User: The target is a Type II toxin-antitoxin system RelE/ParE family toxin.

Target sequence: MKLKVLPRAVRDLAGIHAYIGADNEAAADAVAARIKKSLVLITLRPEIGRPTPQSRIREHSVPGLPYVLPYRVRGETVEVLRVFHTSRERPSKWIG

Starting antibody Fv, with heavy (HC) and light (LC) chains each numbered sequentially: VH: QITLKESGPTLVKPTQTLTLTCTFSGFEEYNFFDKFSWIRQPPGKALEWLASIFQDDRKKYNPSLKSRLTVTKDTSKNQVVLTMTNMDPVDTATYYCARIEIGKGTYWGQGTLVTVSS VL: DIQMTQSPSSLSTSVGDRVTITCRASQDVGDDLAWYQQKPGKAPKLLIYDATRLASGVASRFSGSGSGTDFTFTISSLQPEDVATYFCQQDYGGRLTFGQGTKLEIK

Predicted complex (target, then binder):
Amino acid sequence: MKLKVLPRAVRDLAGIHAYIGADNEAAADAVAARIKKSLVLITLRPEIGRPTPQSRIREHSVPGLPYVLPYRVRGETVEVLRVFHTSRERPSKWIG
Amino acid sequence: QITLKESGPTLVKPTQTLTLTCTFSGFEEYNFFDKFSWIRQPPGKALEWLASIFQDDRKKYNPSLKSRLTVTKDTSKNQVVLTMTNMDPVDTATYYCARIEIGKGTYWGQGTLVTVSS
Amino acid sequence: DIQMTQSPSSLSTSVGDRVTITCRASQDVGDDLAWYQQKPGKAPKLLIYDATRLASGVASRFSGSGSGTDFTFTISSLQPEDVATYFCQQDYGGRLTFGQGTKLEIK
Repeated sequence: MKLKVLPRAVRDLAGIHAYIGADNEAAADAVAARIKKSLVLITLRPEIGRPTPQSRIREHSVPGLPYVLPYRVRGETVEVLRVFHTSRERPSKWIG
Repeated sequence: QITLKESGPTLVKPTQTLTLTCTFSGFEEYNFFDKFSWIRQPPGKALEWLASIFQDDRKKYNPSLKSRLTVTKDTSKNQVVLTMTNMDPVDTATYYCARIEIGKGTYWGQGTLVTVSS
Repeated sequence: DIQMTQSPSSLSTSVGDRVTITCRASQDVGDDLAWYQQKPGKAPKLLIYDATRLASGVASRFSGSGSGTDFTFTISSLQPEDVATYFCQQDYGGRLTFGQGTKLEIK
């Protein structure tokens, strides 16, 4: 499977890295590395995410961090929709 | 297909500034973790990482060389540029450009030998 | 920075033999570990990435295992064309470091 991080998820990641990195670049890099590991995992095993009410969208919780990765499979590509902080109010839909 | 080609001077005098350009094409996807890296190899020695520039323009430098290095990217020209100041004969090496893509691997240019001597 | 200690420094063995090379990181690098083959005068060729994943077009006799600090590279049945230097590379946190290499020769 290929991995594609969609533009909103790219902005989410950049925002997370910048926010943490303002005080501690090493901590920002460590958080990014753990999210990277989860991205590789869902690419290898796209079935591990839990189903959502939106058809074909699954969620993977990043172990040990307050982030969830909503994603979908389109052909041979895993598309990551967001990198969403679990303390925020969840949207009713990940896309649309 | 991804291609990478290093270009720049093959001979540089001590104290001069080296500028190398990596021209690339054929990459398929943009991910936050994807990056270009500059890596060198002195003759008969191990590879040494110099600098990386990420898709979102974040930069990382080898701490031992950071004061001498600058990396920039111009996607409109398909170029990544490395500048290294105050060259010395010990900096004689083959310089590589590499593209690192998450979940896909790493692609290397052919390398360019840079000799630093009077 | 994260040091990569590779063993052995050189190895001489026969065609058809199993080859094992190890790499130890000074800190936990997760799965962010690659294995390369390099022949004289050539750019490194990626064989294994993410510790265990075979790169595109690479023969299945090459494999990688391990996670964290201890990693192993294996050639299941050595072929004549496998004469090269092999090295590991970590990329945890975006600062790359490389092993010093293992020179592999055929008896």

Model: All structures and binding effects here are computational predictions, not measurements.

User: What does HC G103I do?

Model: It gives a large predicted gain and becomes the baseline. Glycine at this CDR-H3 position has no consistent contact, whereas isoleucine rests against target L3, V40 and T43. Covering that mostly hydrophobic patch probably outweighs the hydrogen bond lost between HC N31 and the target's L3 backbone.

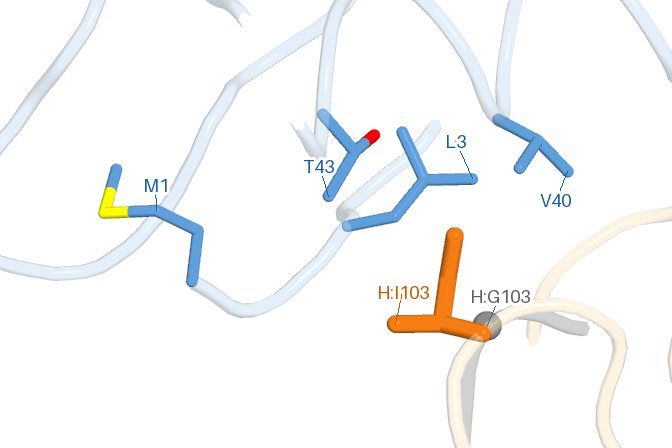
HC G103I, with the old residue gray, the new one orange, and target M1, L3, V40 and T43 blue. Only one of the repeated predictions is pictured each time, with dashes for its possible hydrogen bonds; the description keeps to bonds found in a majority of the models.

User: And LC D31S, in CDR-L1?

Model: Computed binding hardly moves, so the baseline stays. Aspartate forms a salt bridge with target K37, which serine only grazes, suggesting that this charge pair contributes little.

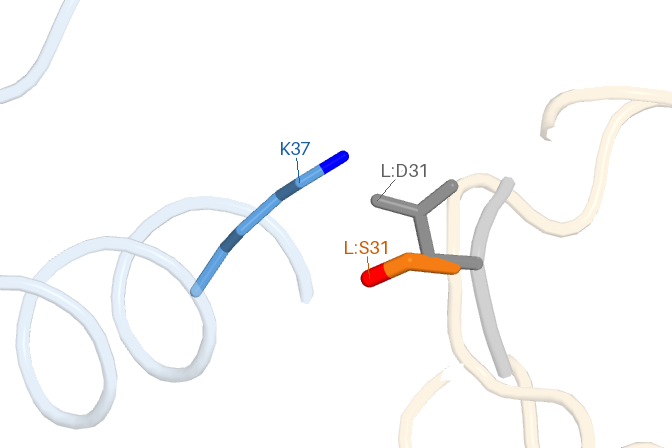
LC D31S beside target K37.

User: How about HC I102E, in CDR-H3?

Model: The predicted effect is strongly negative, and isoleucine stays. It nestles against target L3, K36 and V40, while glutamate keeps only K36, adding a salt bridge there. LC D32 meanwhile switches its salt bridge from target K36 to K37. A charge pair seems a poor substitute for hydrophobic packing here.

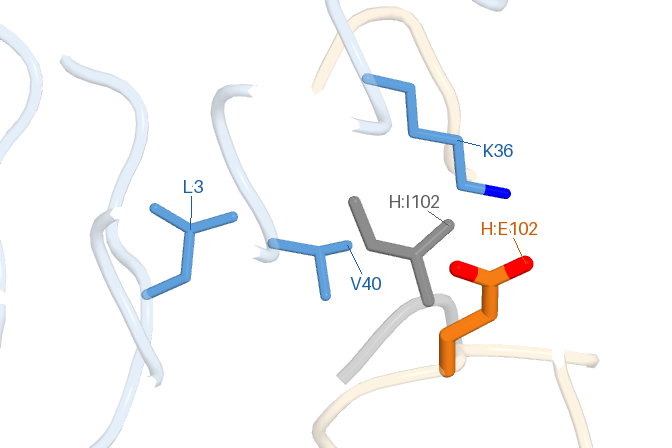
HC I102E with target L3, K36 and V40.

User: What happens with HC F32P, in CDR-H1?

Model: Computed binding goes up, making this variant the baseline. Phenylalanine lies against target L13, A14 and H17; proline meets target V5 instead, and HC N31 gains contact with target L3. Proline's restricted backbone may settle the loop against that target strand.

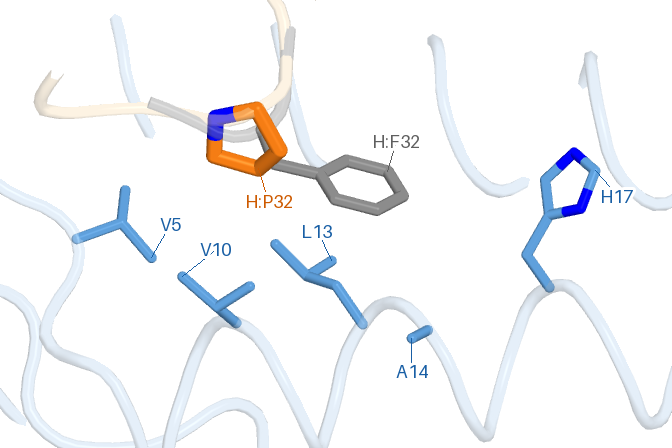
HC F32P with target V5, V10, L13, A14 and H17.

User: What about LC D31F?

Model: The predicted effect is neutral, so aspartate remains. In this baseline it only brushes target K37. Phenylalanine leans more fully on that lysine, to no apparent benefit.

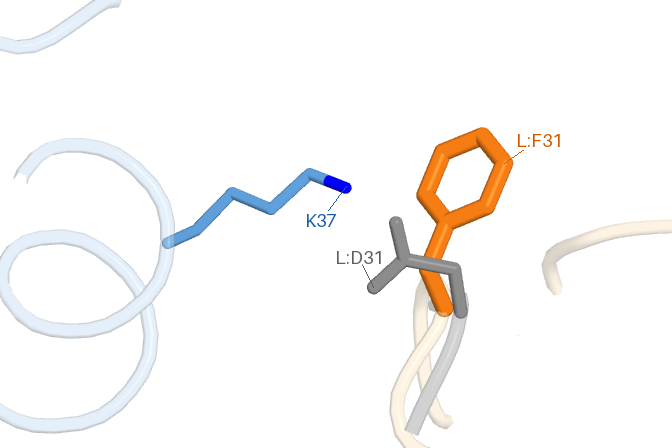
LC D31F beside target K37.

User: And HC Y30E, in CDR-H1?

Model: Computed binding is about the same, and tyrosine stays. Its glancing contacts with target L3, K4 and V5 give way to a backbone-to-backbone hydrogen bond with V5, which makes no direct use of glutamate's side chain.

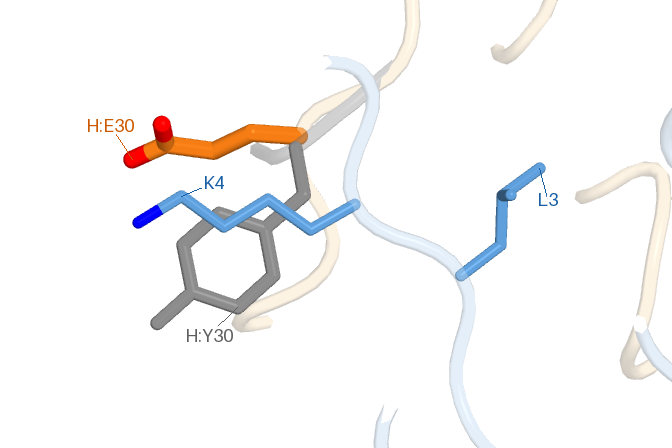
HC Y30E near target L3 and K4.

User: What does LC Y92L do in CDR-L3?

Model: There is no clear predicted change, so the baseline holds. Tyrosine sits against target A33 and leucine finds no lasting partner, so that contact looks dispensable.

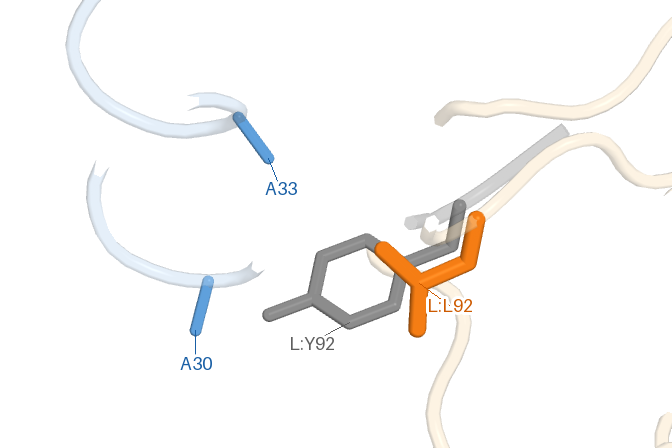
LC Y92L near target A30 and A33.

User: How does HC I102W fare?

Model: It brings a large predicted loss and is dropped. Tryptophan gives up isoleucine's contacts with target L3 and V40, lying against L13, A32, K36 and L39, with a backbone hydrogen bond to K36. HC E28 loses its salt bridge to target K2, and HC N31 loses target L3 and V5. The bulky ring probably shifts the binder away from that strand.

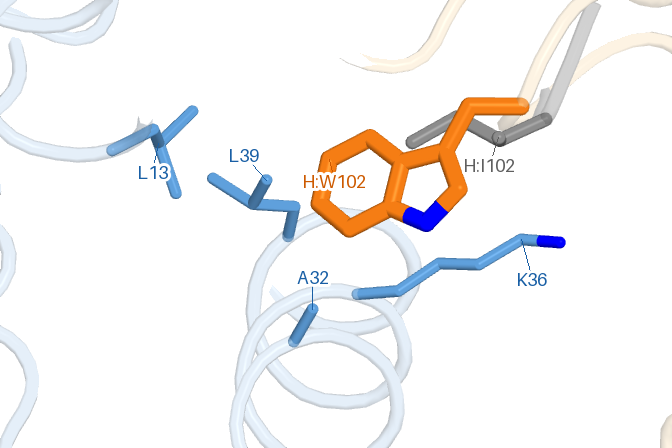
HC I102W, the old binder overlaid on the new pose, with target L13, A32, K36 and L39.

User: What about HC P32Y, F33Y and I103Y together?

Model: Computed binding goes down sharply, and none is kept. HC Y32 trades target V5 for L13 and A14, while HC Y33 retains phenylalanine's contacts with target L13, A32, K36 and L39. HC Y103 keeps isoleucine's partners, adding target K2 and a hydrogen bond to the L3 backbone. However, salt bridges from HC E28 to target K2 and HC K60 to target E25 vanish, as does HC N31's contact with target V5. Added bulk may disturb the fit, but no single mutation can be blamed.

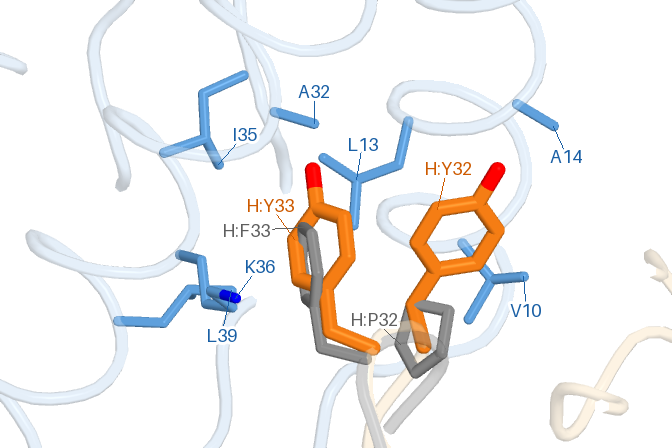
HC F33Y and P32Y with target V10, L13, A14, A32, I35, K36 and L39.

User: And LC D50V, in CDR-L2?

Model: Predicted binding stays level, leaving the baseline unchanged. Both side chains merely skim target V40, and a new backbone hydrogen bond between LC D91 and target K36 brings no evident advantage.

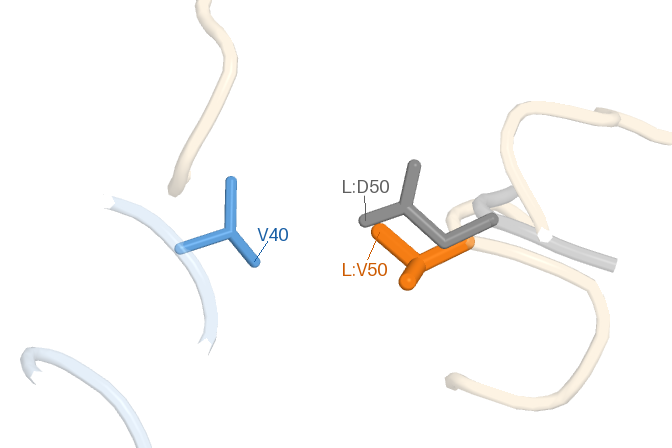
LC D50V near target V40.

User: What do LC G30L, D32Q and G93L do together?

Model: They produce a predicted gain, and all three enter the baseline. LC L30 reaches target R34, where glycine had no stable contact. LC Q32 replaces the salt bridge to target K36 with a hydrogen bond. LC L93 covers target D29 and A30, where glycine only grazed D29. The leucines may help by burying more of the target helix, though the mutations' separate contributions are unknown.

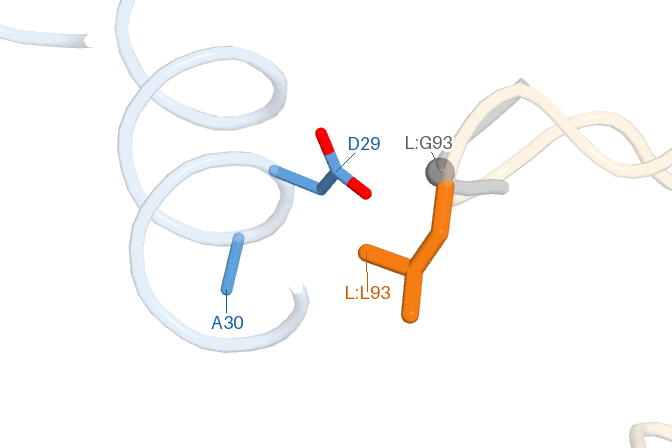
LC G93L with target D29 and A30.

User: How about HC I103F with LC D31Y and Q32W?

Model: This variant shows a large predicted loss and is set aside. HC F103 still meets target L3, V40 and T43, and LC Y31 lies against target K37, as the baseline's aspartate now does. LC W32 swaps the hydrogen bond to target K36 for packing against K36 and K37. Elsewhere, HC E28, N31 and I102 lose target K2, V5 and L3, respectively. Together, the rings may push the heavy chain off that strand.

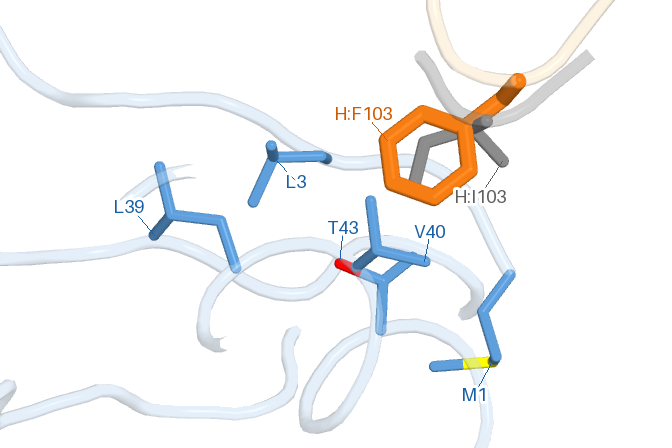
HC I103F with target M1, L3, L39, V40 and T43.

User: What happens with LC D31E?

Model: Computed binding is essentially unchanged, so aspartate stays. Glutamate turns the contact with target K37 into a salt bridge, and LC L30 picks up target A33 and K37. As with serine and phenylalanine, this position appears tolerant.

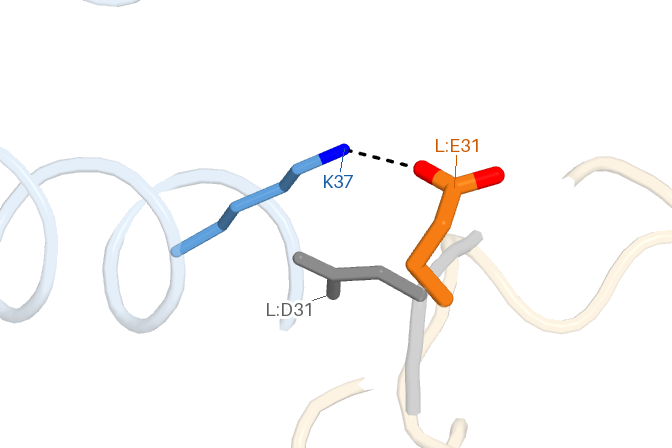
LC D31E beside target K37.

User: And LC D50I?

Model: Neither a gain nor a loss is predicted, and the baseline stands. Aspartate brushes target V40, and isoleucine only brushes V40 and L44. The backbone hydrogen bond between LC D91 and target K36 appears again. LC position 50 may be too peripheral to matter much.

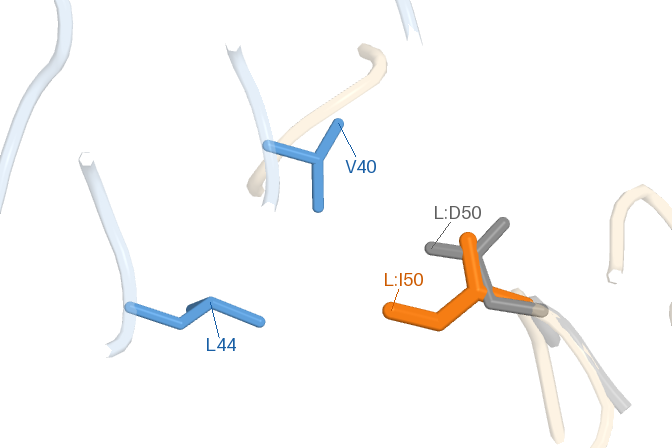
LC D50I near target V40 and L44.

User: What does LC R95H do in CDR-L3?

Model: The predicted effect is negligible, so arginine remains. Neither residue consistently touches the target. HC I102 loses contact with target L3, without apparent cost here.

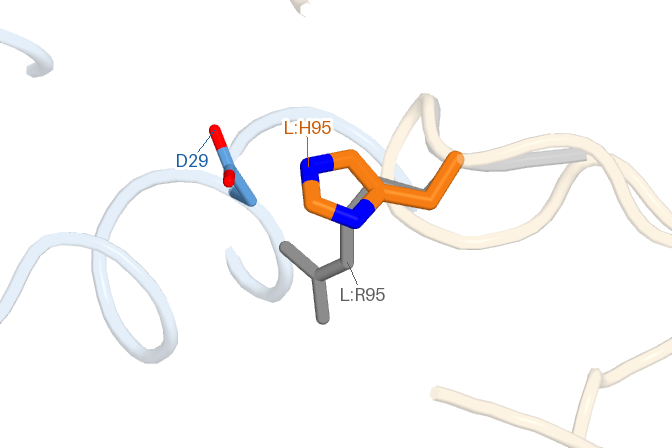
LC R95H with target D29.

User: How does LC Q32S fare?

Model: Computed binding holds steady, and glutamine is retained. Serine scarcely reaches target K36, so glutamine's hydrogen bond to it seems to add little.

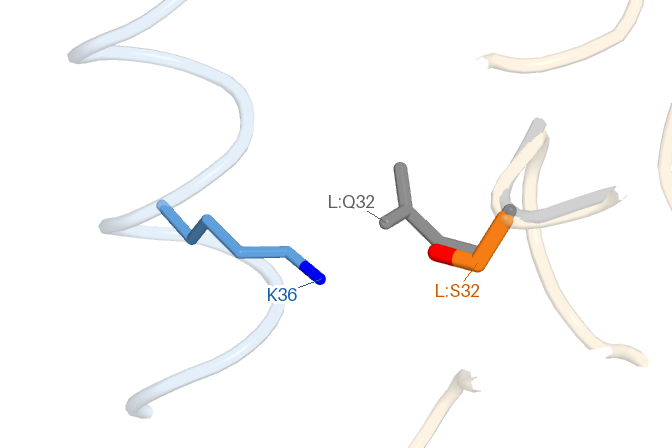
LC Q32S beside target K36.

User: Which design is best overall?

Model: The baseline carrying HC F32P and G103I with LC G30L, D32Q and G93L. It shows a large predicted gain over the start, and its interface is modelled with confidence.

Final sequence: VH: QITLKESGPTLVKPTQTLTLTCTFSGFEEYNPFDKFSWIRQPPGKALEWLASIFQDDRKKYNPSLKSRLTVTKDTSKNQVVLTMTNMDPVDTATYYCARIEIIKGTYWGQGTLVTVSS VL: DIQMTQSPSSLSTSVGDRVTITCRASQDVLDQLAWYQQKPGKAPKLLIYDATRLASGVASRFSGSGSGTDFTFTISSLQPEDVATYFCQQDYLGRLTFGQGTKLEIK

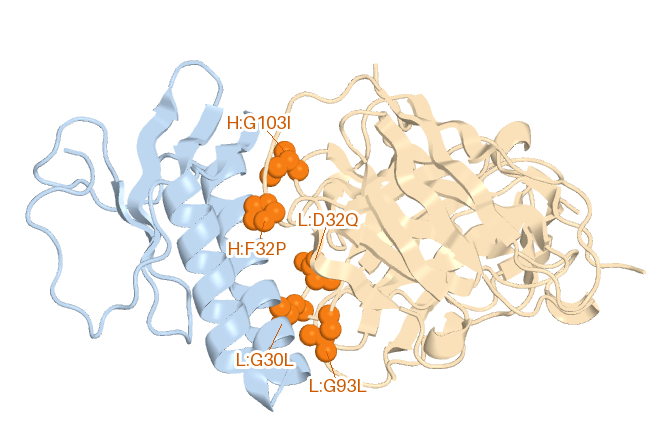
The final complex, with the target pale blue, the binder pale orange and side chains that differ from the start as orange spheres.

User: What does this target want from a binder?

Model: The predictions favor medium-sized aliphatic side chains over target L3 and V40, supplied by isoleucines at HC 102 and 103. They also favor proline at HC 32, beside target V5. HC F33 covers target L13, A32, K36 and L39, while HC E28 pairs with target K2 and HC K60 with target E25 and D29, although no variant isolates their contributions.

On the light chain, leucines at 30 and 93 along the target helix are favored as a set with glutamine at 32, where serine does about as well. The single mutations at LC 31, 50, 92 and 95 make little predicted difference.

The predictions argue against glutamate or tryptophan at HC 102, and against introducing several aromatic residues at once. Tryptophan and both aromatic combinations each lose contacts with target K2 and V5, so a promising approach is to cover open surface while preserving the fit along that strand.